Researcher: The target is the molybdopterin synthase sulfur carrier subunit from Synechococcus: MTTATVRVLLFGRLREEHGWRERRVELPRPATTAAQLQEALGIHCPGLRWAVNQDFAPPDHLLQPDDELAFLPPITGG

The starting nanobody is: QVQLVESGGGLVQAGGSLKVSCAASGRTFVYFAVAWFRQAPGKEREFVSGIRVSDSTHYADSVKGRFTISRDNTKNTVSLQMDSLKPEDTAVYYCAATAEYSDDISPEELYDYWGQGTQVTVSS

Structure prediction before any mutation:
Amino acid sequence: MTTATVRVLLFGRLREEHGWRERRVELPRPATTAAQLQEALGIHCPGLRWAVNQDFAPPDHLLQPDDELAFLPPITGG
Amino acid sequence: QVQLVESGGGLVQAGGSLKVSCAASGRTFVYFAVAWFRQAPGKEREFVSGIRVSDSTHYADSVKGRFTISRDNTKNTVSLQMDSLKPEDTAVYYCAATAEYSDDISPEELYDYWGQGTQVTVSS
Repeated sequence: MTTATVRVLLFGRLREEHGWRERRVELPRPATTAAQLQEALGIHCPGLRWAVNQDFAPPDHLLQPDDELAFLPPITGG
Repeated sequence: QVQLVESGGGLVQAGGSLKVSCAASGRTFVYFAVAWFRQAPGKEREFVSGIRVSDSTHYADSVKGRFTISRDNTKNTVSLQMDSLKPEDTAVYYCAATAEYSDDISPEELYDYWGQGTQVTVSS
């Protein structure tokens, strides 16, 4: 049985806040959206954008096994 | 933020049984692998048992066949049923959780969130 996992990538200030850049995360059945996984990981960022497999995606995008999900904070001065 | 609270520890005679439970506050356990670790006086903390997001279960060799880990998503708890207890099972038992997947869930460094521990004492 293949374990359903995704790669989660953090960018910008999220790396510092959470202490990691990339983690593999197991998906529970039956389905998980990008926003659900964001909430489970405790990632809170106004203006956040999501990318799945290097394309921007909405927060209700359904994640598939082996997807790469990136959390992209807005670009701010500095 | 996830806060973990253990309960159910106590004093029990050798050969007896005890159930310890771990409750999460703030967020559902469904996205987490959860493990029990224990630390006896003068010893390093060691992996006891774990349950993955998939509900696949894992046990240290020293407890296989005696301990059973389970998850109850409706109560947002993970429990460890400990049967046929021995004096060497005496320890503080810690609940730990991570959303990170690993092929090996026994290293304590995998776990981001930890409870305060509950004492289990097994008298001879």

Modeller: All structures and binding outcomes here are computed predictions, with no experiment behind them.

Researcher: Numbering sequentially along each chain, how do R52→Y and S54→I in the binder's CDR2 affect predicted binding?

Modeller: Predicted binding falls sharply. Binder S54 hydrogen-bonds to target E26, which binder R52 only grazes, and the variant has no reliable pose. Losing the serine hydroxyl may matter, but the two effects cannot be separated.

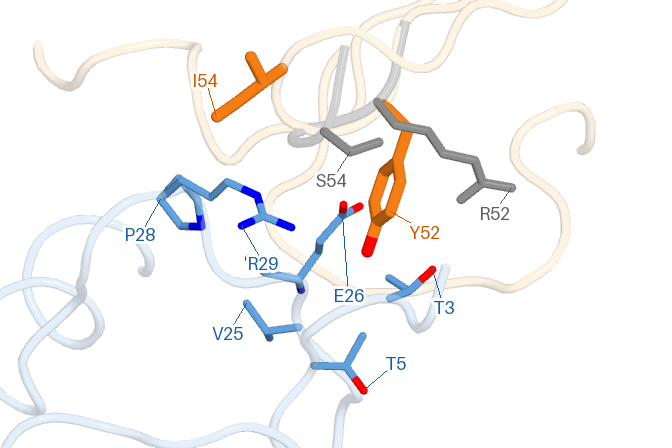
R52→Y and S54→I overlaid on the earlier pose, with old side chains gray, new ones orange and target residues, including E26 and P28, blue. Only one of the repeated predictions is pictured each time, with dashes for its possible hydrogen bonds; some don't hold up in repeat predictions, and the text doesn't count them.

Researcher: Is the design with S54→H and, in CDR3, A99→I worse than the running best?

Modeller: Yes, it is predicted to bind worse. H54 trades the hydrogen bonds to target E26 for one to the L27 backbone and rests against E26 and P28. I99 packs against target V25 and L41, while binder Y101 loses its V25 contact. Either substitution could be responsible.

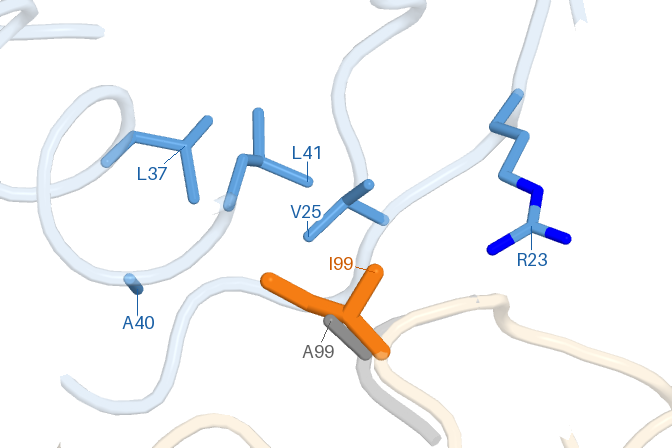
A99→I beside target R23, V25 and L41.

Researcher: Would A99→L alone hurt the binder's grip?

Modeller: No, predicted binding holds steady. Alanine only skims the target, whereas leucine settles against target A40 and L41. There seems to be room for a larger hydrophobic side chain but little reward, so the starting design remains the running best.

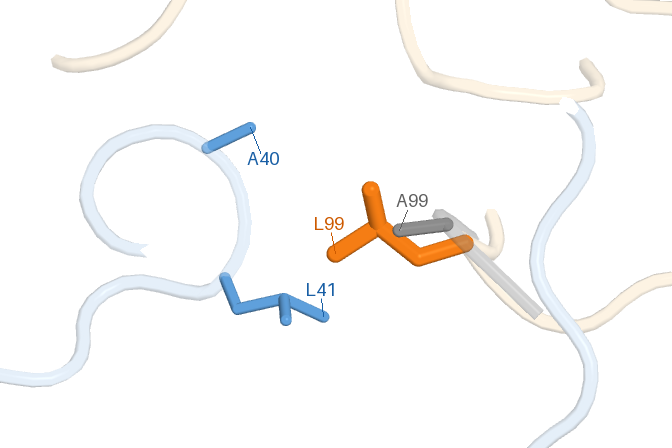
A99→L beside target A40 and L41.

Researcher: What is the impact of F32→S in CDR1?

Modeller: Computed binding drops steeply, with no dependable pose. Binder F32 only brushes target A40, so its contacts do not explain this. The ring may instead support the loop's shape.

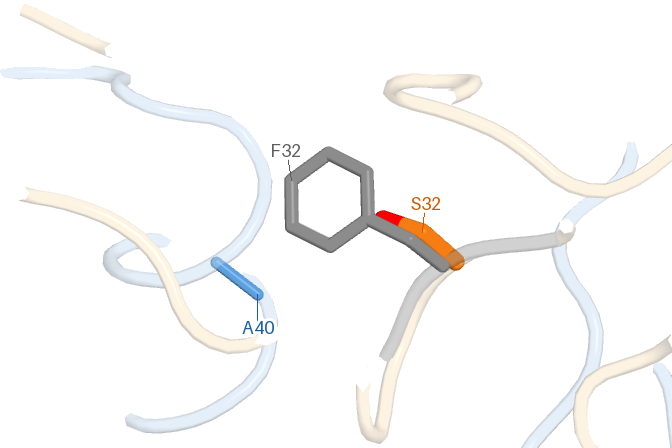
F32→S overlaid on the earlier pose near target A40.

Researcher: Is Y31→F with A99→L worse than the running best?

Modeller: No, it is predicted to be about equivalent, and neither substitution is kept. In CDR1, F31 retains tyrosine's contacts with target P28, T32 and A40 and adds Q36 and L37. L99 again meets target A40 and L41. The broader packing brings no clear benefit.

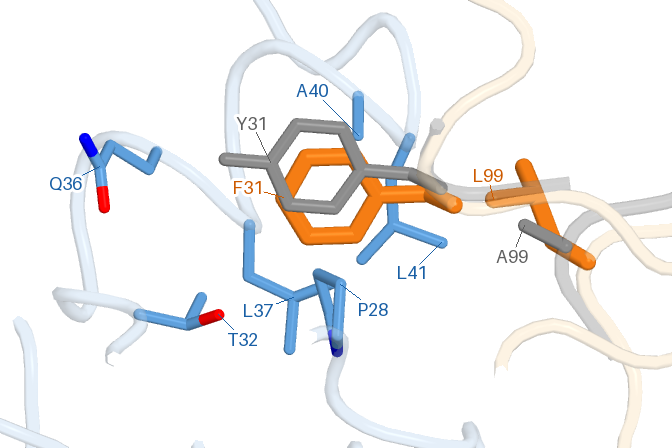
Y31→F and A99→L among target P28, L37, A40 and L41.

Researcher: Would E100→D in CDR3 weaken the grip?

Modeller: Yes, modelled binding is far weaker, and no pose is convincing. Binder E100 lies against target R23 and forms a salt bridge with it. Aspartate keeps the charge but is one carbon shorter, suggesting that reach or packing matters here.

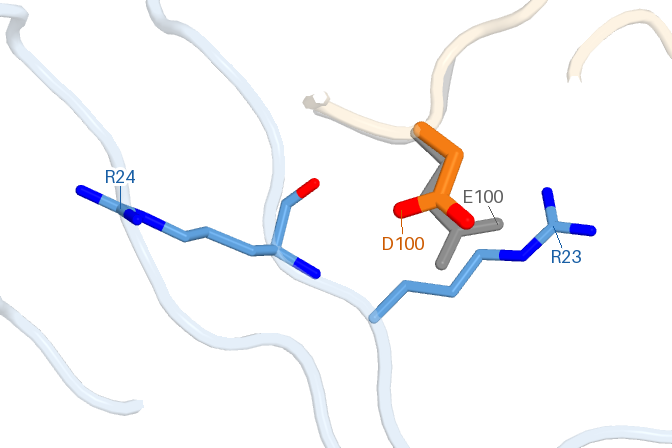
E100→D near target R23 and R24.

Researcher: What do Y31→F and V34→M do together in CDR1?

Modeller: Predicted binding increases, making this the running best. F31 again adds target Q36 and L37. Binder R27 exchanges its hydrogen bond to the target A40 backbone for a salt bridge with E39, which binder T28 now touches too. Position 34 makes no lasting target contact before or after, so methionine may help by adjusting the loop from within, although its effect is not isolated.

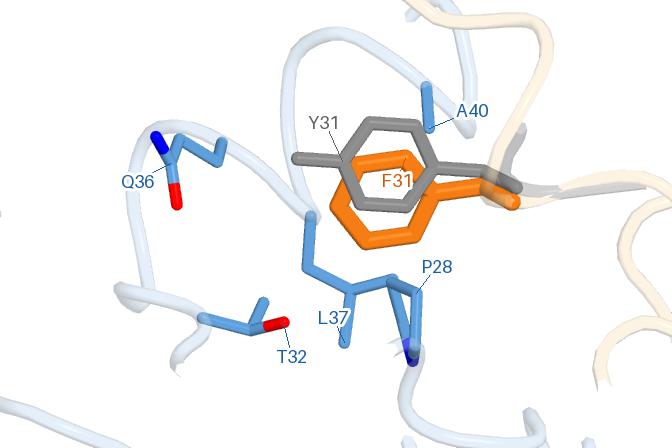
Y31→F among target P28, T32, Q36, L37 and A40.

Researcher: Is R27→Y with Y101→Q worse than this new running best?

Modeller: Yes, it is predicted to be far worse and cannot be placed reliably. Tyrosine at 27 cannot form the salt bridge with target E39. In CDR3, Y101 lies across target T3, T5, R24 and V25, with a backbone-to-backbone hydrogen bond to R24. Glutamine lacks its broad ring, and either loss could be costly.

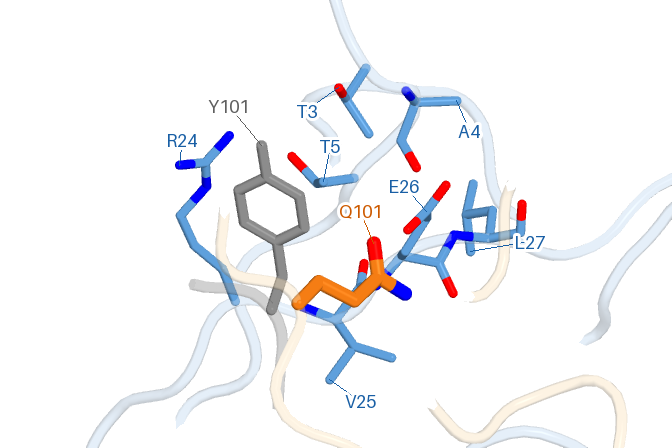
Y101→Q overlaid on the earlier pose near target T3, T5, R24 and V25.

Researcher: Would Y101→R with D112→E hurt the grip?

Modeller: Yes, expected binding weakens greatly, leaving no credible pose. Arginine puts a positive charge near target R23 and R24, while glutamate lengthens a CDR3 side chain that forms a salt bridge with R23. Repulsion, lost ring packing or altered bridge geometry could contribute.

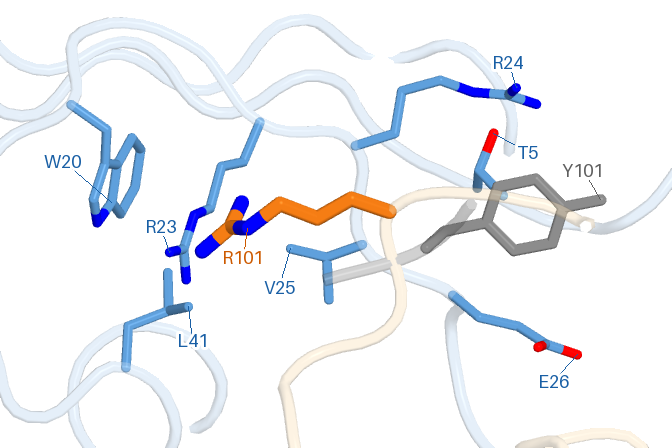
Y101→R overlaid on the earlier pose near target T5, R23 and R24.

Researcher: How does R52→V alone affect binding?

Modeller: Predicted binding decreases sharply, and the pose becomes uncertain. The glancing contact between binder R52 and target E26 does not explain that. Since the design with tyrosine here also fares badly, arginine may supply useful charge or support CDR2.

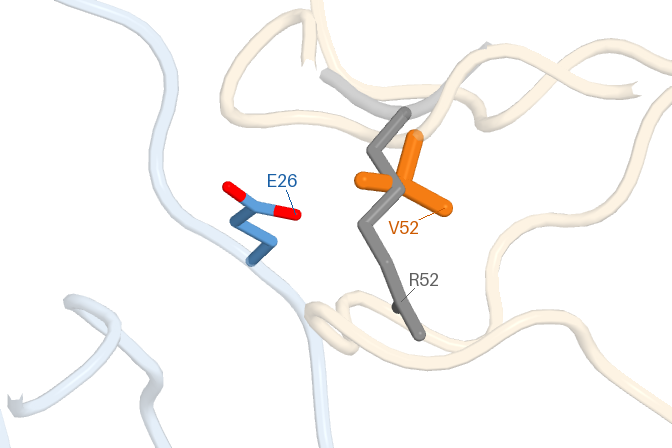
R52→V overlaid on the earlier pose near target E26.

Researcher: Is the combination of F31→I, V53→R and Y101→Q worse than the running best?

Modeller: Yes, modelled binding is much worse, with no trustworthy pose. Two aromatic rings leave the interface, and a long, charged arginine replaces the compact valine against target E26 and P28. No single substitution can be blamed.

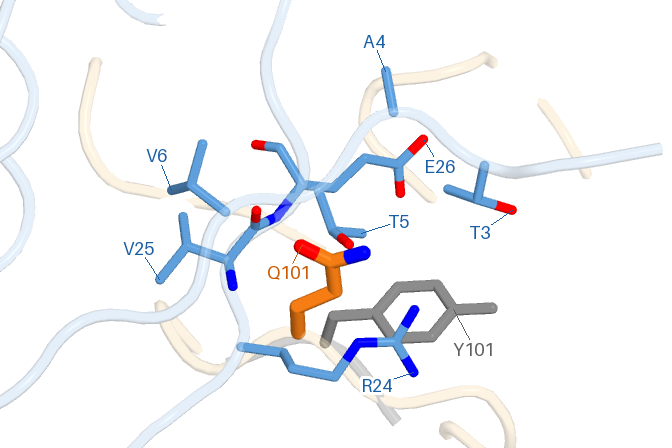
Y101→Q overlaid on the earlier pose beside target T3, T5, R24 and E26.

Researcher: Would T28→L with E100→D loosen the grip?

Modeller: Yes, the predicted grip is far weaker and the placement unreliable. Binder T28 sits against target E39 and A40, where leucine would add nonpolar bulk. But E100→D, opposite target R23, is damaging on its own, so this says little about leucine.

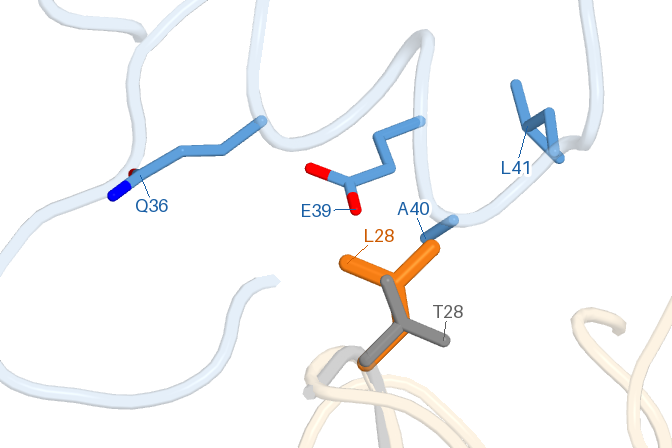
T28→L overlaid on the earlier pose near target E39 and A40.

Researcher: What is the effect of F31→H?

Modeller: Computed binding falls steeply, without a convincing pose. Binder F31 covers target P28, T32, Q36, L37 and A40. Histidine is smaller and more polar, and probably suits this partly hydrophobic patch less well than the six-membered ring of phenylalanine or tyrosine.

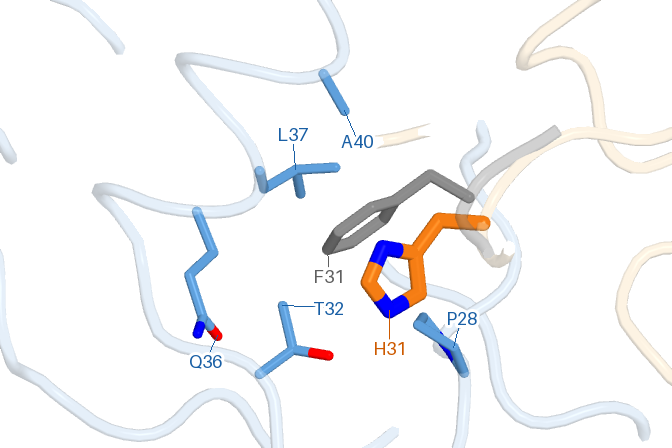
F31→H overlaid on the earlier pose among target P28, T32, Q36, L37 and A40.

Researcher: Is R27→Y with E100→V worse than the running best?

Modeller: Yes, it is predicted to bind far worse. Y27 still touches target E39 and V100 still touches target R23, but both salt bridges are gone. The remaining packing apparently cannot replace them.

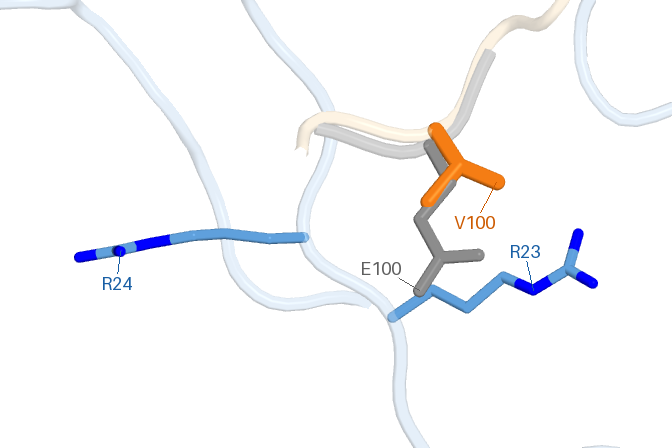
E100→V beside target R23 and R24.

Researcher: Would A99→L with Y101→V hurt binding?

Modeller: Yes, expected binding weakens greatly. L99 meets target V25, A40 and L41, and binder Q1 gains a backbone hydrogen bond with A40. V101 keeps the backbone bond to target R24 but no longer reaches T3 or T5. Since A99→L is neutral in the starting design, the missing tyrosine ring is the likelier cause.

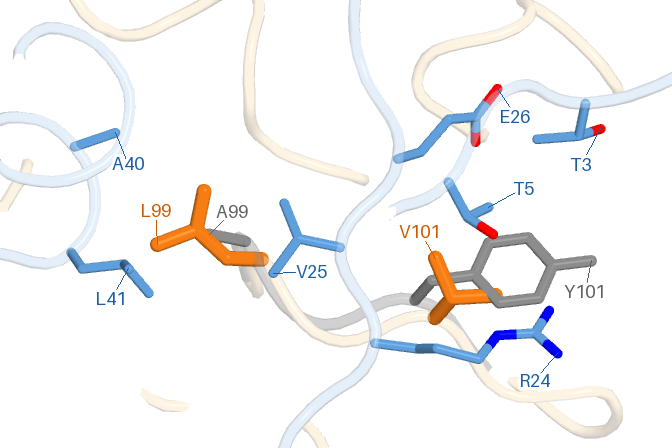
Y101→V and A99→L among target T3, T5, R24, V25 and L41.

Researcher: How do E100→R and Y101→I change binding?

Modeller: Predicted binding drops sharply, and no reliable pose emerges. Arginine turns the attraction to target R23 into likely repulsion, while isoleucine removes the ring lying across the target's strands. Both may contribute.

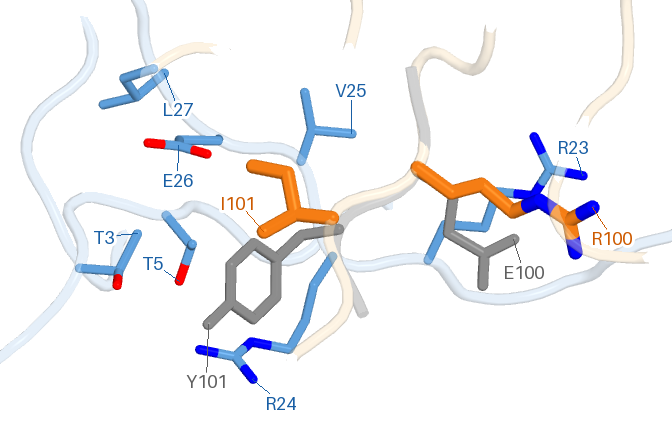
Y101→I and E100→R overlaid on the earlier pose near target T5, R23 and R24.

Researcher: Is E100→F worse than the running best?

Modeller: No, it is predicted to bind better and becomes the running best. F100 packs against target W20, R23 and L41, although both binder positions 100 and 112 lose their salt bridges with R23. A large ring may bury enough hydrophobic surface to compensate, which the smaller valine probably cannot.

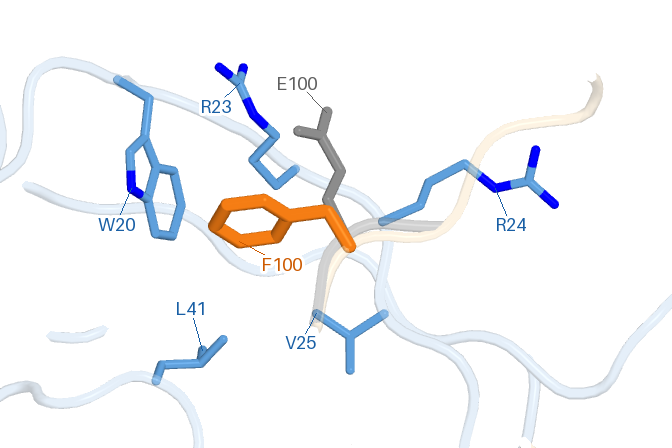
E100→F among target W20, R23 and L41.

Researcher: Would D55→G, A99→T and the reversal F100→E hurt the grip?

Modeller: No, modelled binding improves, and all three are kept. E100 and D112 regain their salt bridges with target R23, and T99 hydrogen-bonds to R23 while touching target L41. Binder S54 loses one hydrogen bond to target E26, and binder Y101 loses its V25 contact. Position 55 in CDR2 has no stable target contact either way. The polar network around R23 may explain the gain, but glycine could also help by relaxing its loop.

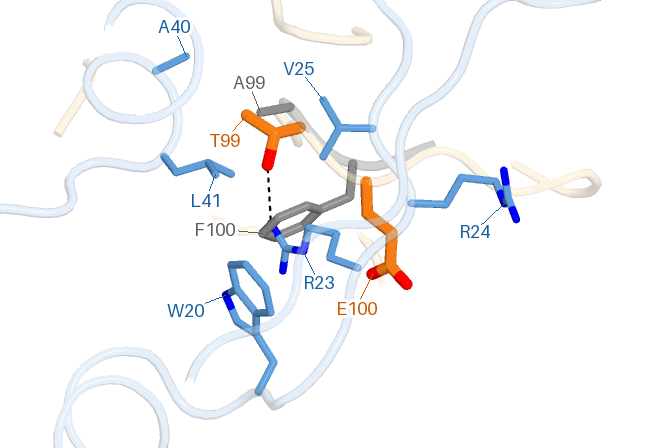
A99→T and F100→E among target W20, R23 and L41.

Researcher: What is the impact of R27→N, T99→W and E100→D?

Modeller: Predicted binding decreases greatly, with no dependable pose. Asparagine removes the charge facing target E39, tryptophan replaces the hydroxyl beside target R23 with a bulky ring, and aspartate shortens the acid. That shortening could be enough by itself.

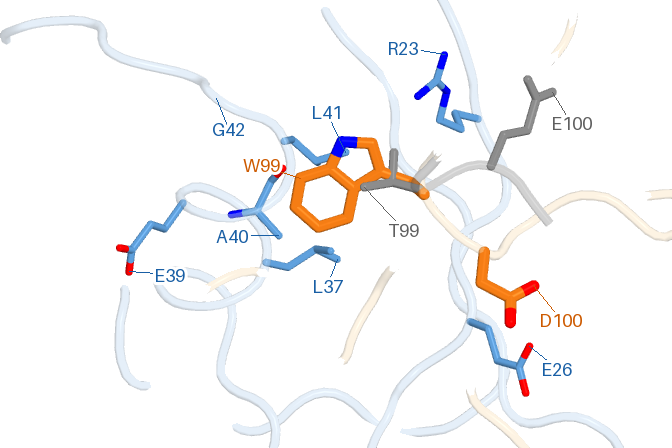
T99→W and E100→D overlaid on the earlier pose near target R23, A40 and L41.

Researcher: Which design is best overall?

Modeller: The one carrying Y31→F, V34→M, D55→G and A99→T. It has a confidently modelled interface and is predicted to bind far better than the start: QVQLVESGGGLVQAGGSLKVSCAASGRTFVFFAMAWFRQAPGKEREFVSGIRVSGSTHYADSVKGRFTISRDNTKNTVSLQMDSLKPEDTAVYYCAATTEYSDDISPEELYDYWGQGTQVTVSS

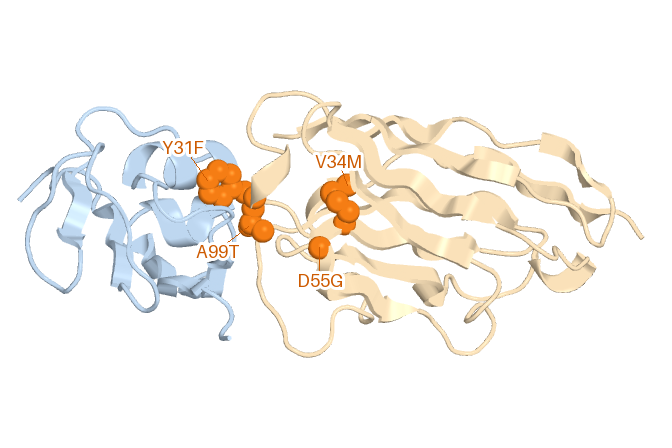
The final complex, with the target pale blue, the binder pale orange and side chains that differ from the start as orange spheres.

Researcher: What does this target want from a binder?

Modeller: The predictions favor two aromatic anchors: binder F31 against target P28 and the helix bearing L37 and A40, and binder Y101 across the strands, backbone-bonded to target R24. They also favor matched charges, with binder R27 facing target E39, and binder E100 and D112 joining the T99 hydroxyl around target R23. Phenylalanine at 100 offers a hydrophobic alternative. Small binder residues complete the surface: T28 against target E39 and A40, V30 and V53 against P28, and S54 hydrogen-bonded to E26.

They favor keeping binder F32 and R52 despite their slight contacts, and M34 and G55 are retained without individual credit. Avoid aspartate at 100 and histidine at 31, and be wary of replacing R27 or Y101, since every combination that does so is predicted to bind far worse.